# Substitutions in a minibinder against peptide deformylase

The target is a bacterial peptide deformylase.

Target sequence: MGIRNIRKNGDEVLRKKCKPVEKITNRTLQILDDMVDTMYEADGVGLAAPQIGILQKMFVIDVYDGEGVRVFINPEILEMSGSQTGEEGCLSIPGELGEVERANYVKVKALNEKGEEFTLEATELLARAIQHENDHLYGKLFIDNIK

Starting binder: DLEEFKRLFEEIFEAVEKYEAYEEQLAALRRLAREMAGDEEFLREAYANLLSIYKNDPEFRRKYRSKAFHLLKAMREAIEELEQ

Predicted structure:
């Protein structure tokens, strides 16, 4: 169980762009394990690697839909449609909430921790979480989108 | 015994699946941790064993990760309350 320090808004790492994961190594898997445990410890539904200071294109999500944690390595959003507006918070911006408009549907392609490609179609909360976490990989925070 | 605790936790995690809502499953696990606090020695032993299983059994962790983590967190909080 490895709990990592979650970087907070104002830290430049949160504004940098991440690089693709070229090879999934034992270190990659350990970072992912730590990300999941760190997310759960903080009562979050998602965590992206830059939030623990790792500039790699990966994030983890558990929206408590009974499917457990989902791992996304080198995610690529293929389709977005529809609209939803709802409250978002971020583990890197504690105590802040904001109304954010997102697509209601996303189709995303990524690798799992075994390096196997998968495609996932998501709506509602899961779609929101995917868009939120994907933004972190490009240095974007939800507060950039508050109206 | 580590294997005896592993079977106990597996039974617990499967039993809470009777609740369709996942939040109810987690609430039941948190309630169990508070009930265990009635026996501090047992609570500490159960916590140590679940933590060891979680760290060292990848198959168990893959299958029960969220439930095990949240039960561990609730047990730790109960232990901390006893120490106040």
């Amino acid at each position: 169980m490895g709990i990592r320090n979650i970087r907070k808004n104002g830290d430049e790492v949160l504004r940098k762009k991440c690089k693709p994961v070229e090879k999934i190594t034992n270190r990659t898997l350990q970072i992912l394990d730590d990300m999941v445990d760190t997310m759960y410890e903080a009562d979050g539904v998602g965590l992206a690697a830059p939030q623990i200071g790792i500039l790699q294109k990966m994030f983890v999500i558990d929206v408590y839909d009974g499917e457990g944690v989902r791992v996304f390595i080198n995610p690529e959003i293929l389709e977005m449609s529809g609209s939803q507006t709802g409250e978002e918070g971020c583990l890197s911006i504690p105590g802040e909430l904001g109304e954010v408009e997102r697509a209601n549907y996303v189709k995303v392609k990524a690798l799992n921790e075994k390096g196997e490609e998968f495609t996932l179609e998501a709506t509602e909360l899961l779609a929101r979480a995917i868009q939120h976490e994907n933004d972190h990989l490009y240095g974007k925070l939800f507060i950039d989108n508050i109206k | 015994d580590l294997e005896e605790f592993k079977r106990l936790f597996e039974e617990i995690f499967e039993a809470v699946e009777k609740y369709e809502a996942y939040e109810e499953q987690l609430a039941a696990l948190r309630r169990l941790a508070r009930e265990m606090a009635g026996d501090e020695e047992f609570l500490r032993e159960a916590y140590a064993n679940l933590l060891s299983i979680y760290k060292n059994d990848p198959e168990f962790r893959r299958k029960y990760r969220s439930k095990a983590f949240h039960l561990l967190k609730a047990m730790r909080e109960a232990i901390e309350e006893l120490e106040q």

All structures and effects here are computed predictions, and none has been confirmed by experiment.

## Binder helices 2 and 3

The first design changes A to S at position 46, in helix 3, where the alanine has no consistent contact with the target. Predicted binding by this variant resembles that of the starting binder. The serine also stays clear of the target, so its hydroxyl presumably has nothing to offer the interface. The starting binder remains the running best.

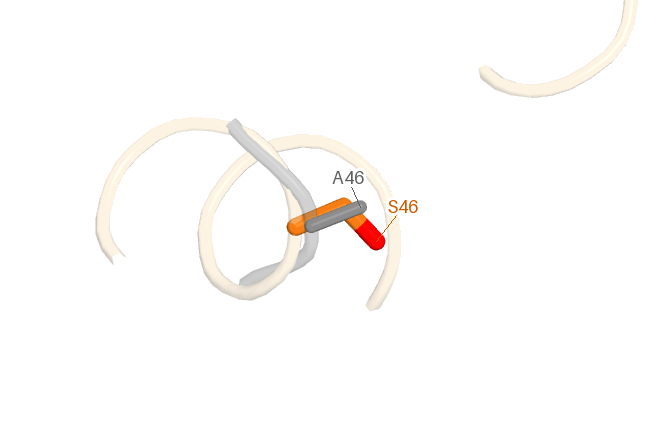
A to S at position 46, with no target residue near enough to draw; close-ups show the old side chain in gray, the new in orange and target residues in blue. Throughout, dashed lines are the polar contacts of just the one model drawn; the text counts only contacts that most of the models share.

The next substitution is Y to P at position 22, in helix 2, where the tyrosine rests against the target's loop residue Y64. Next to the running best, the variant is predicted to bind better. The proline still meets Y64, so the contacts do not explain the gain. Proline rings often sit well against aromatic faces, and the smaller residue may suit this loop. P22 is carried forward.

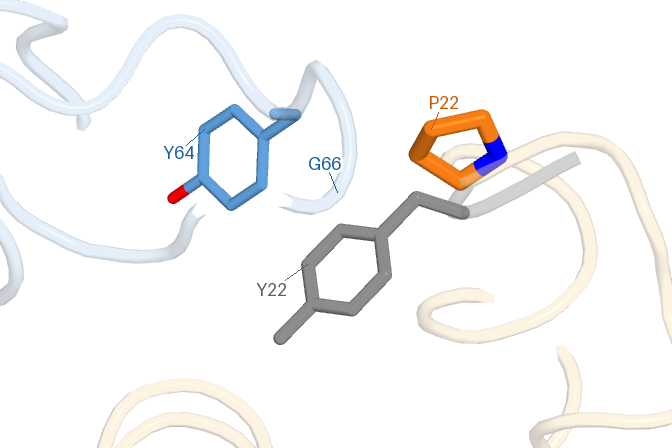
Y to P at position 22, with target Y64 and G66.

In helix 3, K becomes D at position 55. The lysine only grazes the target's first residue, M1. Incorporating this substitution is expected to boost affinity. The aspartate hydrogen bonds to the M1 backbone, while binder L51 gains contact with M1, L26 with target Y64, and R61 forms a salt bridge with target D33. A carboxylate can accept a hydrogen bond from the backbone, which lysine's amine cannot, and this may help hold the start of the target chain. D55 joins the running best.

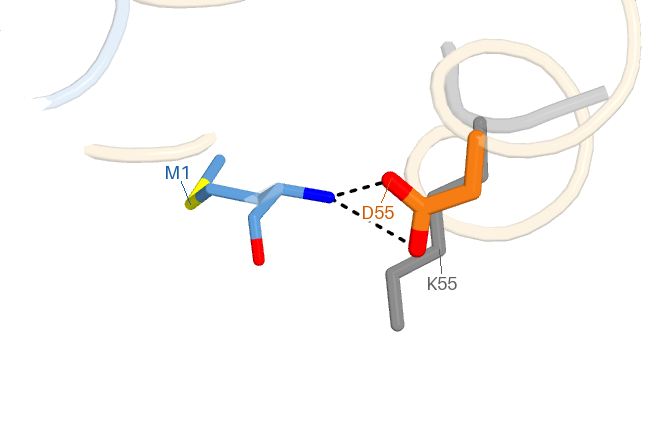
K to D at position 55, with target M1.

## Helix 4 and the surface around target Y40

Position 66, in helix 4, holds a serine that lies against target Y40. Introduce S to W here and the prediction is a decline in binding. The tryptophan reaches target Y64 as well as Y40, but binder H70 loses its contact with Y40 and its hydrogen bond to Y64, and L26 leaves Y64. The broad, rigid indole probably displaces its neighbours. S66 stays.

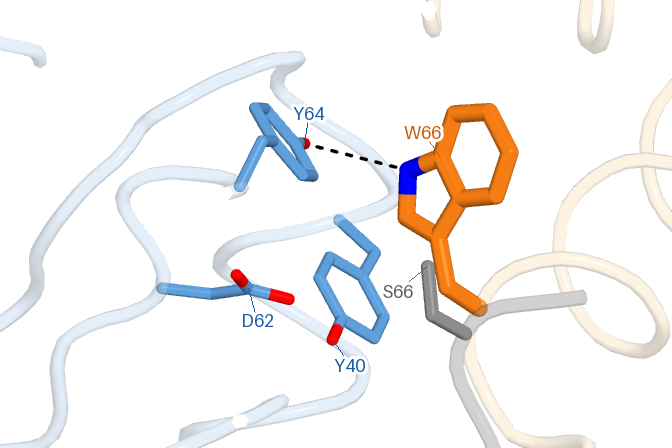
S to W at position 66, with target Y40, D62 and Y64.

The next design combines L to F at position 26 with R to H at position 65. L26, in helix 2, touches target Y64. R65, in helix 4, forms salt bridges with target D33 and D37, hydrogen bonds to the D33 backbone and lies along D33 and V36. The computed verdict is a greatly impaired binder. F26 keeps the Y64 contact. H65 touches V36 and Y40 and hydrogen bonds to D37, but the salt bridges vanish, as does the bond from binder H70 to Y64. A short, mostly neutral histidine is a plausible cause, though the two effects cannot be separated. Neither substitution is kept.

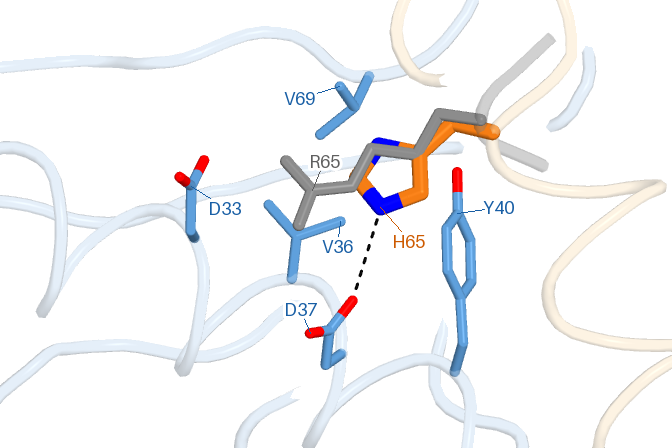
R to H at position 65, with target D33, V36, D37, Y40 and V69.

Further along helix 4, F to H at position 69 is paired with L to P at position 72. F69 nestles among target M1, I3, D37, Y40 and E41, and L72 touches M1. Predicted binding by this variant trails that of the running best by a wide margin. No reliable bound arrangement emerges. Histidine makes a largely nonpolar contact more polar, and proline can break a helix, so either or both could be responsible. Both are dropped.

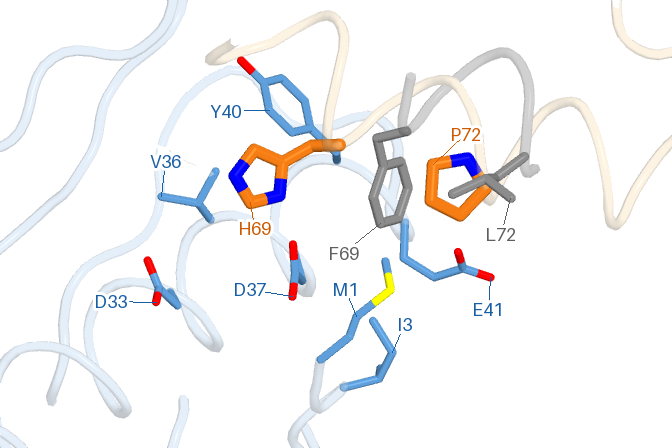
F to H at position 69 and L to P at position 72, with target M1, I3, D33, V36, D37, Y40 and E41.

F to L at position 69 changes the same ring between target M1 and Y40, this time alone. Next to the running best, the variant is predicted to bind far worse. Leucine keeps M1, D37 and Y40 but misses I3 and E41. Neighbouring contacts rearrange, with binder H70 hydrogen bonding to target D43 instead of Y64. Hydrophobicity alone seems insufficient, and the site probably needs the breadth of the phenyl ring. F69 is retained.

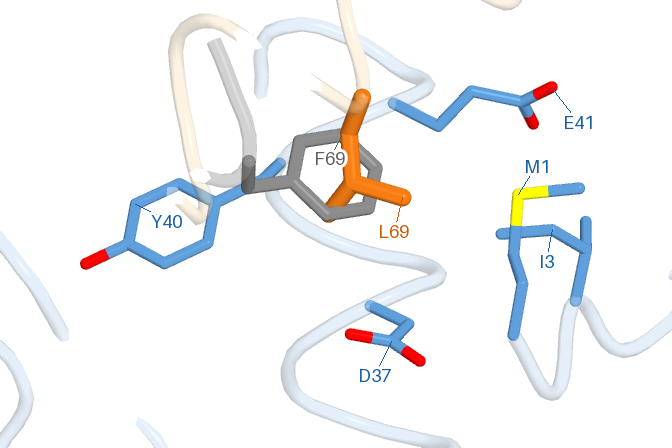
F to L at position 69, with target M1, I3, D37, Y40 and E41.

## Helix 3 and the charged residues of helix 4

N becomes H at position 49, a helix 3 site with no lasting target contact. Incorporating this substitution is not expected to alter affinity appreciably. The histidine finds no partner either. Binder P22 loses its contact with Y64 and R61 its salt bridge with D33, which suggests that these contacts can lapse at little cost. The running best is unchanged.

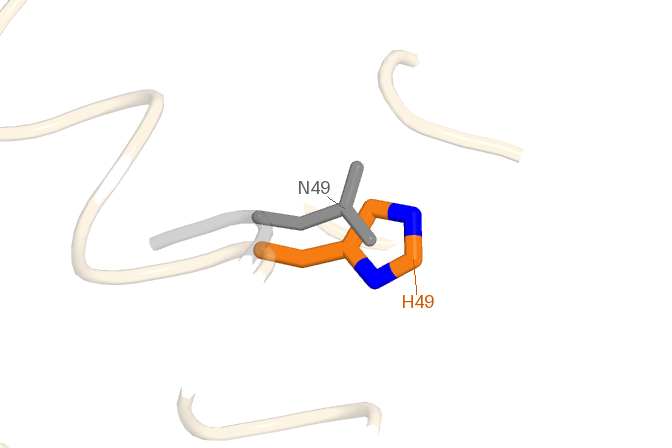
N to H at position 49, with no target residue near enough to draw.

The next design has R to N at position 61 and K to N at position 73. R61 pairs with target D33, while K73 pairs with target D43 and hydrogen bonds to the E41 backbone. Introduce both and the result is a steep decline in predicted binding. The complex can no longer be modelled with confidence. Short, neutral asparagines likely lack the reach and charge for these acidic partners, although each one's share is unknown. The pair is discarded.

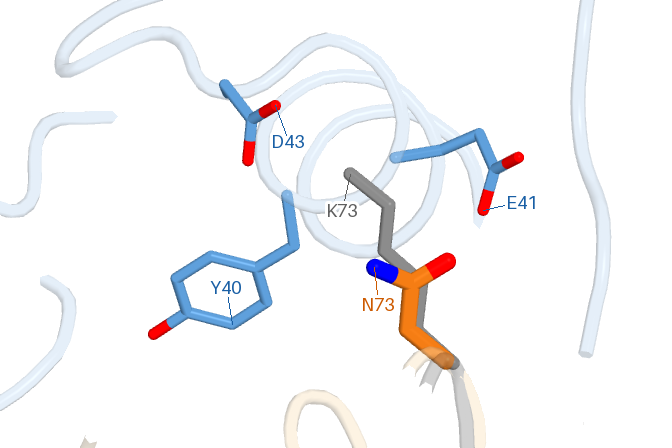
K to N at position 73, with the variant laid onto the earlier design's pose beside target Y40, E41 and D43.

Back in helix 3, Y becomes H at position 54. The tyrosine lies against target M1 and D37 and hydrogen bonds to D37. The predicted verdict is a severely impaired binder. Histidine merely brushes D37, losing both the hydrogen bond and M1, and binder L26 and R65 also give up some packing. The smaller ring is probably too short to span the gap. Y54 stays.

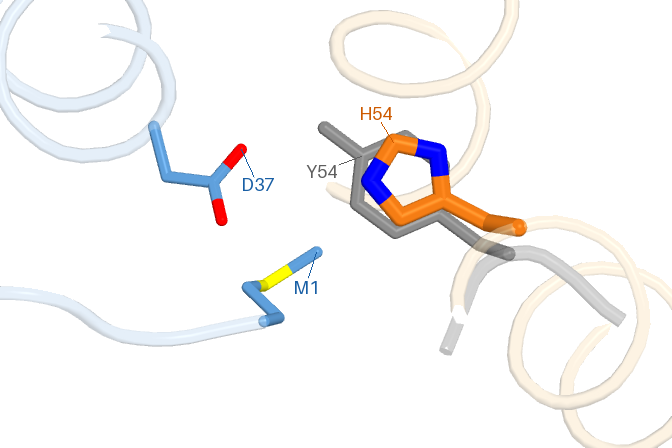
Y to H at position 54, with target M1 and D37.

Y to V at position 54 replaces that same link to target M1 and D37 with a small, branched side chain. Modelled binding falls far behind that of the running best. The variant has no dependable placement on the target. Together with the histidine result, this suggests that the site needs tyrosine's length, with a ring for M1 and a hydroxyl for D37. The valine is not kept.

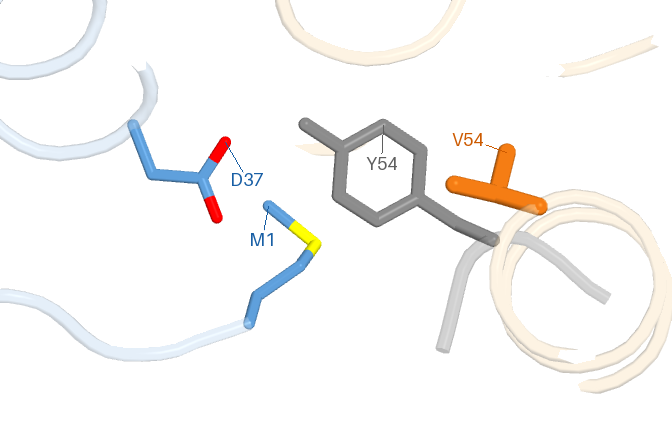
Y to V at position 54, with target M1 and D37.

## The helix 4 face between target D33 and Y64

F to R at position 69 puts a charge where the ring meets target M1, I3, D37, Y40 and E41. Next to the running best, this variant is predicted to bind much worse. Arginine forms a salt bridge with E41 and still touches M1, D37 and Y40, but loses I3. Binder R61 also loses its salt bridge with D33, and R65 its bond to the D33 backbone. As with leucine, the missing aromatic surface is the likely cost, and a new ion pair does not repay it. F69 remains.

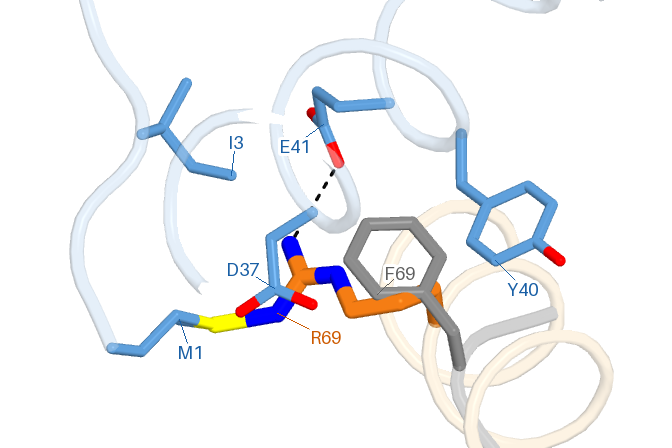
F to R at position 69, with target M1, I3, D37, Y40 and E41.

R to L at position 65 changes, on its own, the arginine that bridges target D33 and D37 beside V36. Incorporating it is expected to reduce affinity sharply. No trustworthy bound structure results. Leucine might suit V36 but cannot pair with either aspartate, so a long, positive side chain appears essential, consistent with the earlier design containing H65. R65 is retained.

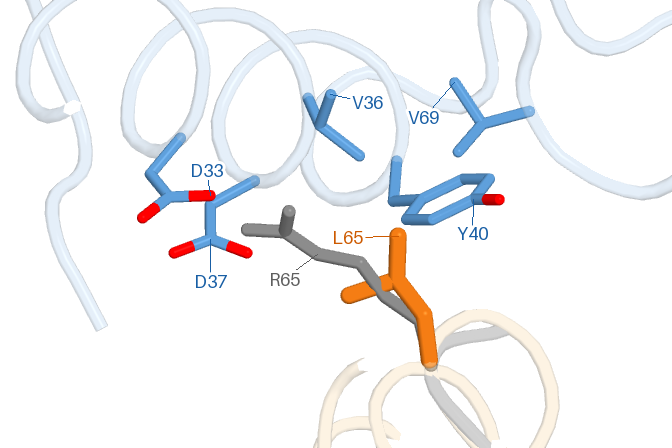
R to L at position 65, with the variant laid onto the earlier design's pose beside target D33, V36, D37, Y40 and V69.

The next design joins R to K at position 61 with S to M at position 66. R61 forms a salt bridge with target D33, and S66 touches target Y40. Introduce these and what you get is an improvement in predicted binding. K61 preserves the salt bridge, M66 touches both Y40 and Y64, and binder R65 gains Y40, though L26 leaves Y64. Unlike tryptophan, methionine reaches the tyrosines with binder H70's contacts intact, perhaps because it is slender and flexible. Neither substitution is tested alone, so the gain belongs to the pair, and both are carried forward.

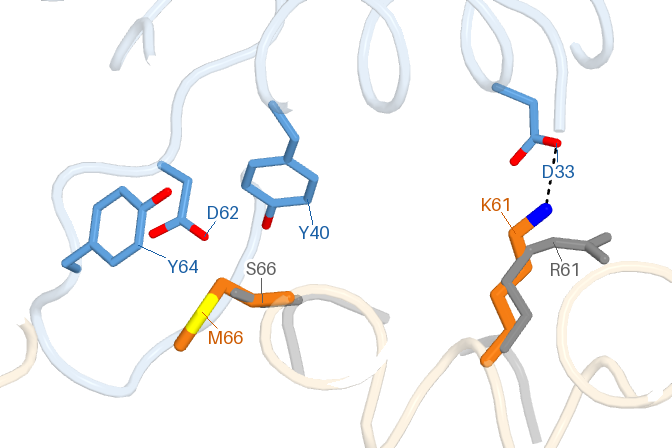
S to M at position 66 and R to K at position 61, with target D33, Y40, D62 and Y64.

## Positions across the binder's helices

M to I at position 36, in helix 2, comes with A to I at position 78, in helix 4. Neither original residue regularly touches the target. The computed verdict is an equivalent binder. Both isoleucines stay out of the interface, which probably explains the lack of effect. The running best stands.

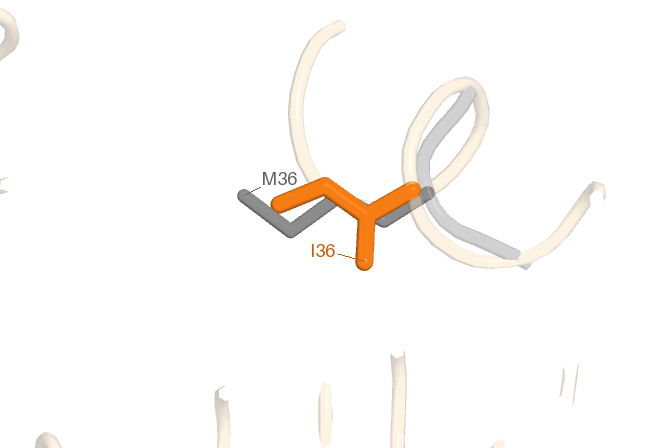
M to I at position 36, with no target residue near enough to draw.

D to T at position 55 changes the aspartate that hydrogen bonds to the backbone of target M1. Predicted binding by this variant trails that of the running best. Threonine makes only glancing contact with M1, much as the original lysine does. This supports the inference that the carboxylate's hydrogen bond is what helps here. D55 stays.

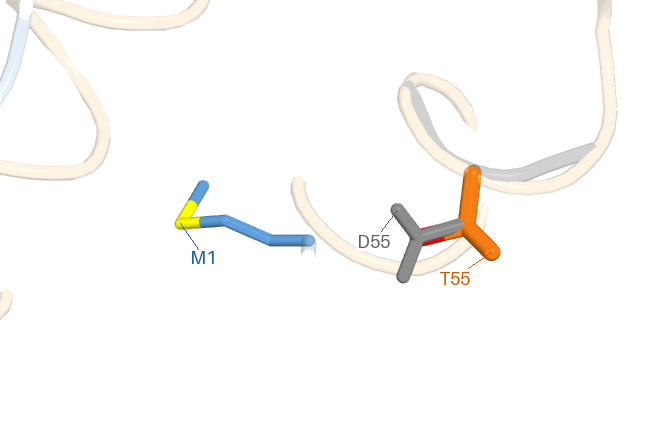
D to T at position 55, with target M1.

In helix 1, E becomes G at position 11, where the glutamate has no persistent target contact. Next to the running best, the variant is predicted to bind about equally well. Glycine makes no contact either, and any loosening of the helix apparently does not reach the interface. It is not carried forward.

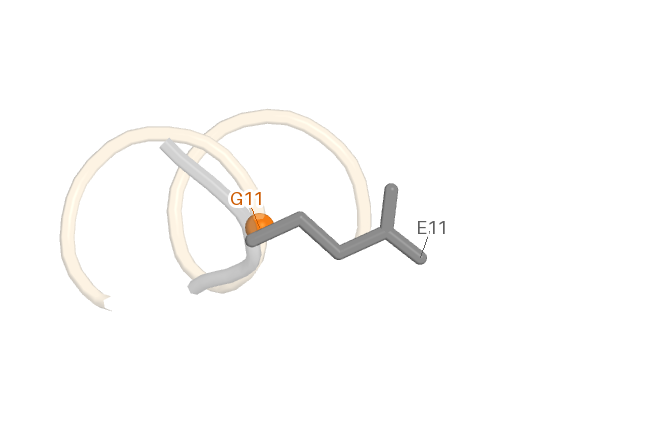
E to G at position 11, with no target residue near enough to draw.

## The complex as a whole

The best design overall carries Y to P at position 22, K to D at position 55, R to K at position 61 and S to M at position 66. It is predicted to bind far better than the starting binder, and its interface is modelled with confidence.

Final binder: DLEEFKRLFEEIFEAVEKYEAPEEQLAALRRLAREMAGDEEFLREAYANLLSIYDNDPEFKRKYRMKAFHLLKAMREAIEELEQ

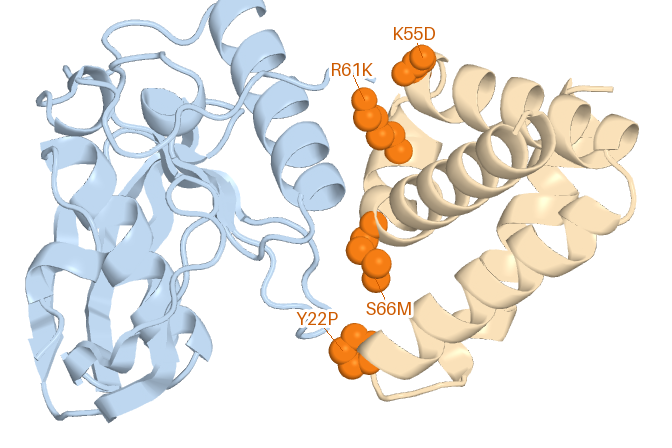
The whole final complex, with the target in pale blue, the binder in pale orange and side chains that differ from the start as orange spheres.

## What the target wants from a binder

The predictions favor an interface carried by binder Y54, R65 and F69. Position 54 wants a long aromatic side chain that covers target M1 and hydrogen bonds to D37. Position 65 wants arginine's charge and reach for D33 and D37, and position 69 a broad phenyl ring extending from M1 and I3 to Y40 and E41.

Around that core, the models favor aspartate at position 55 for the target's M1 backbone and proline at position 22 beside Y64. They also favor flexible methionine at position 66 together with lysine at 61, with room left for binder H70 to meet Y40 and Y64. Binder K73 and R76 supply positive charge to target D43 and E41, though neither is tested alone.

The predictions argue against shrinking position 54, replacing the ring at 69, removing the charge at 65 or at 61 and 73 together, and crowding position 66 with tryptophan. Proline at position 72 is suspect but not isolated. The substitutions tried away from the target, at positions 11, 36, 46, 49 and 78, offer no predicted gain.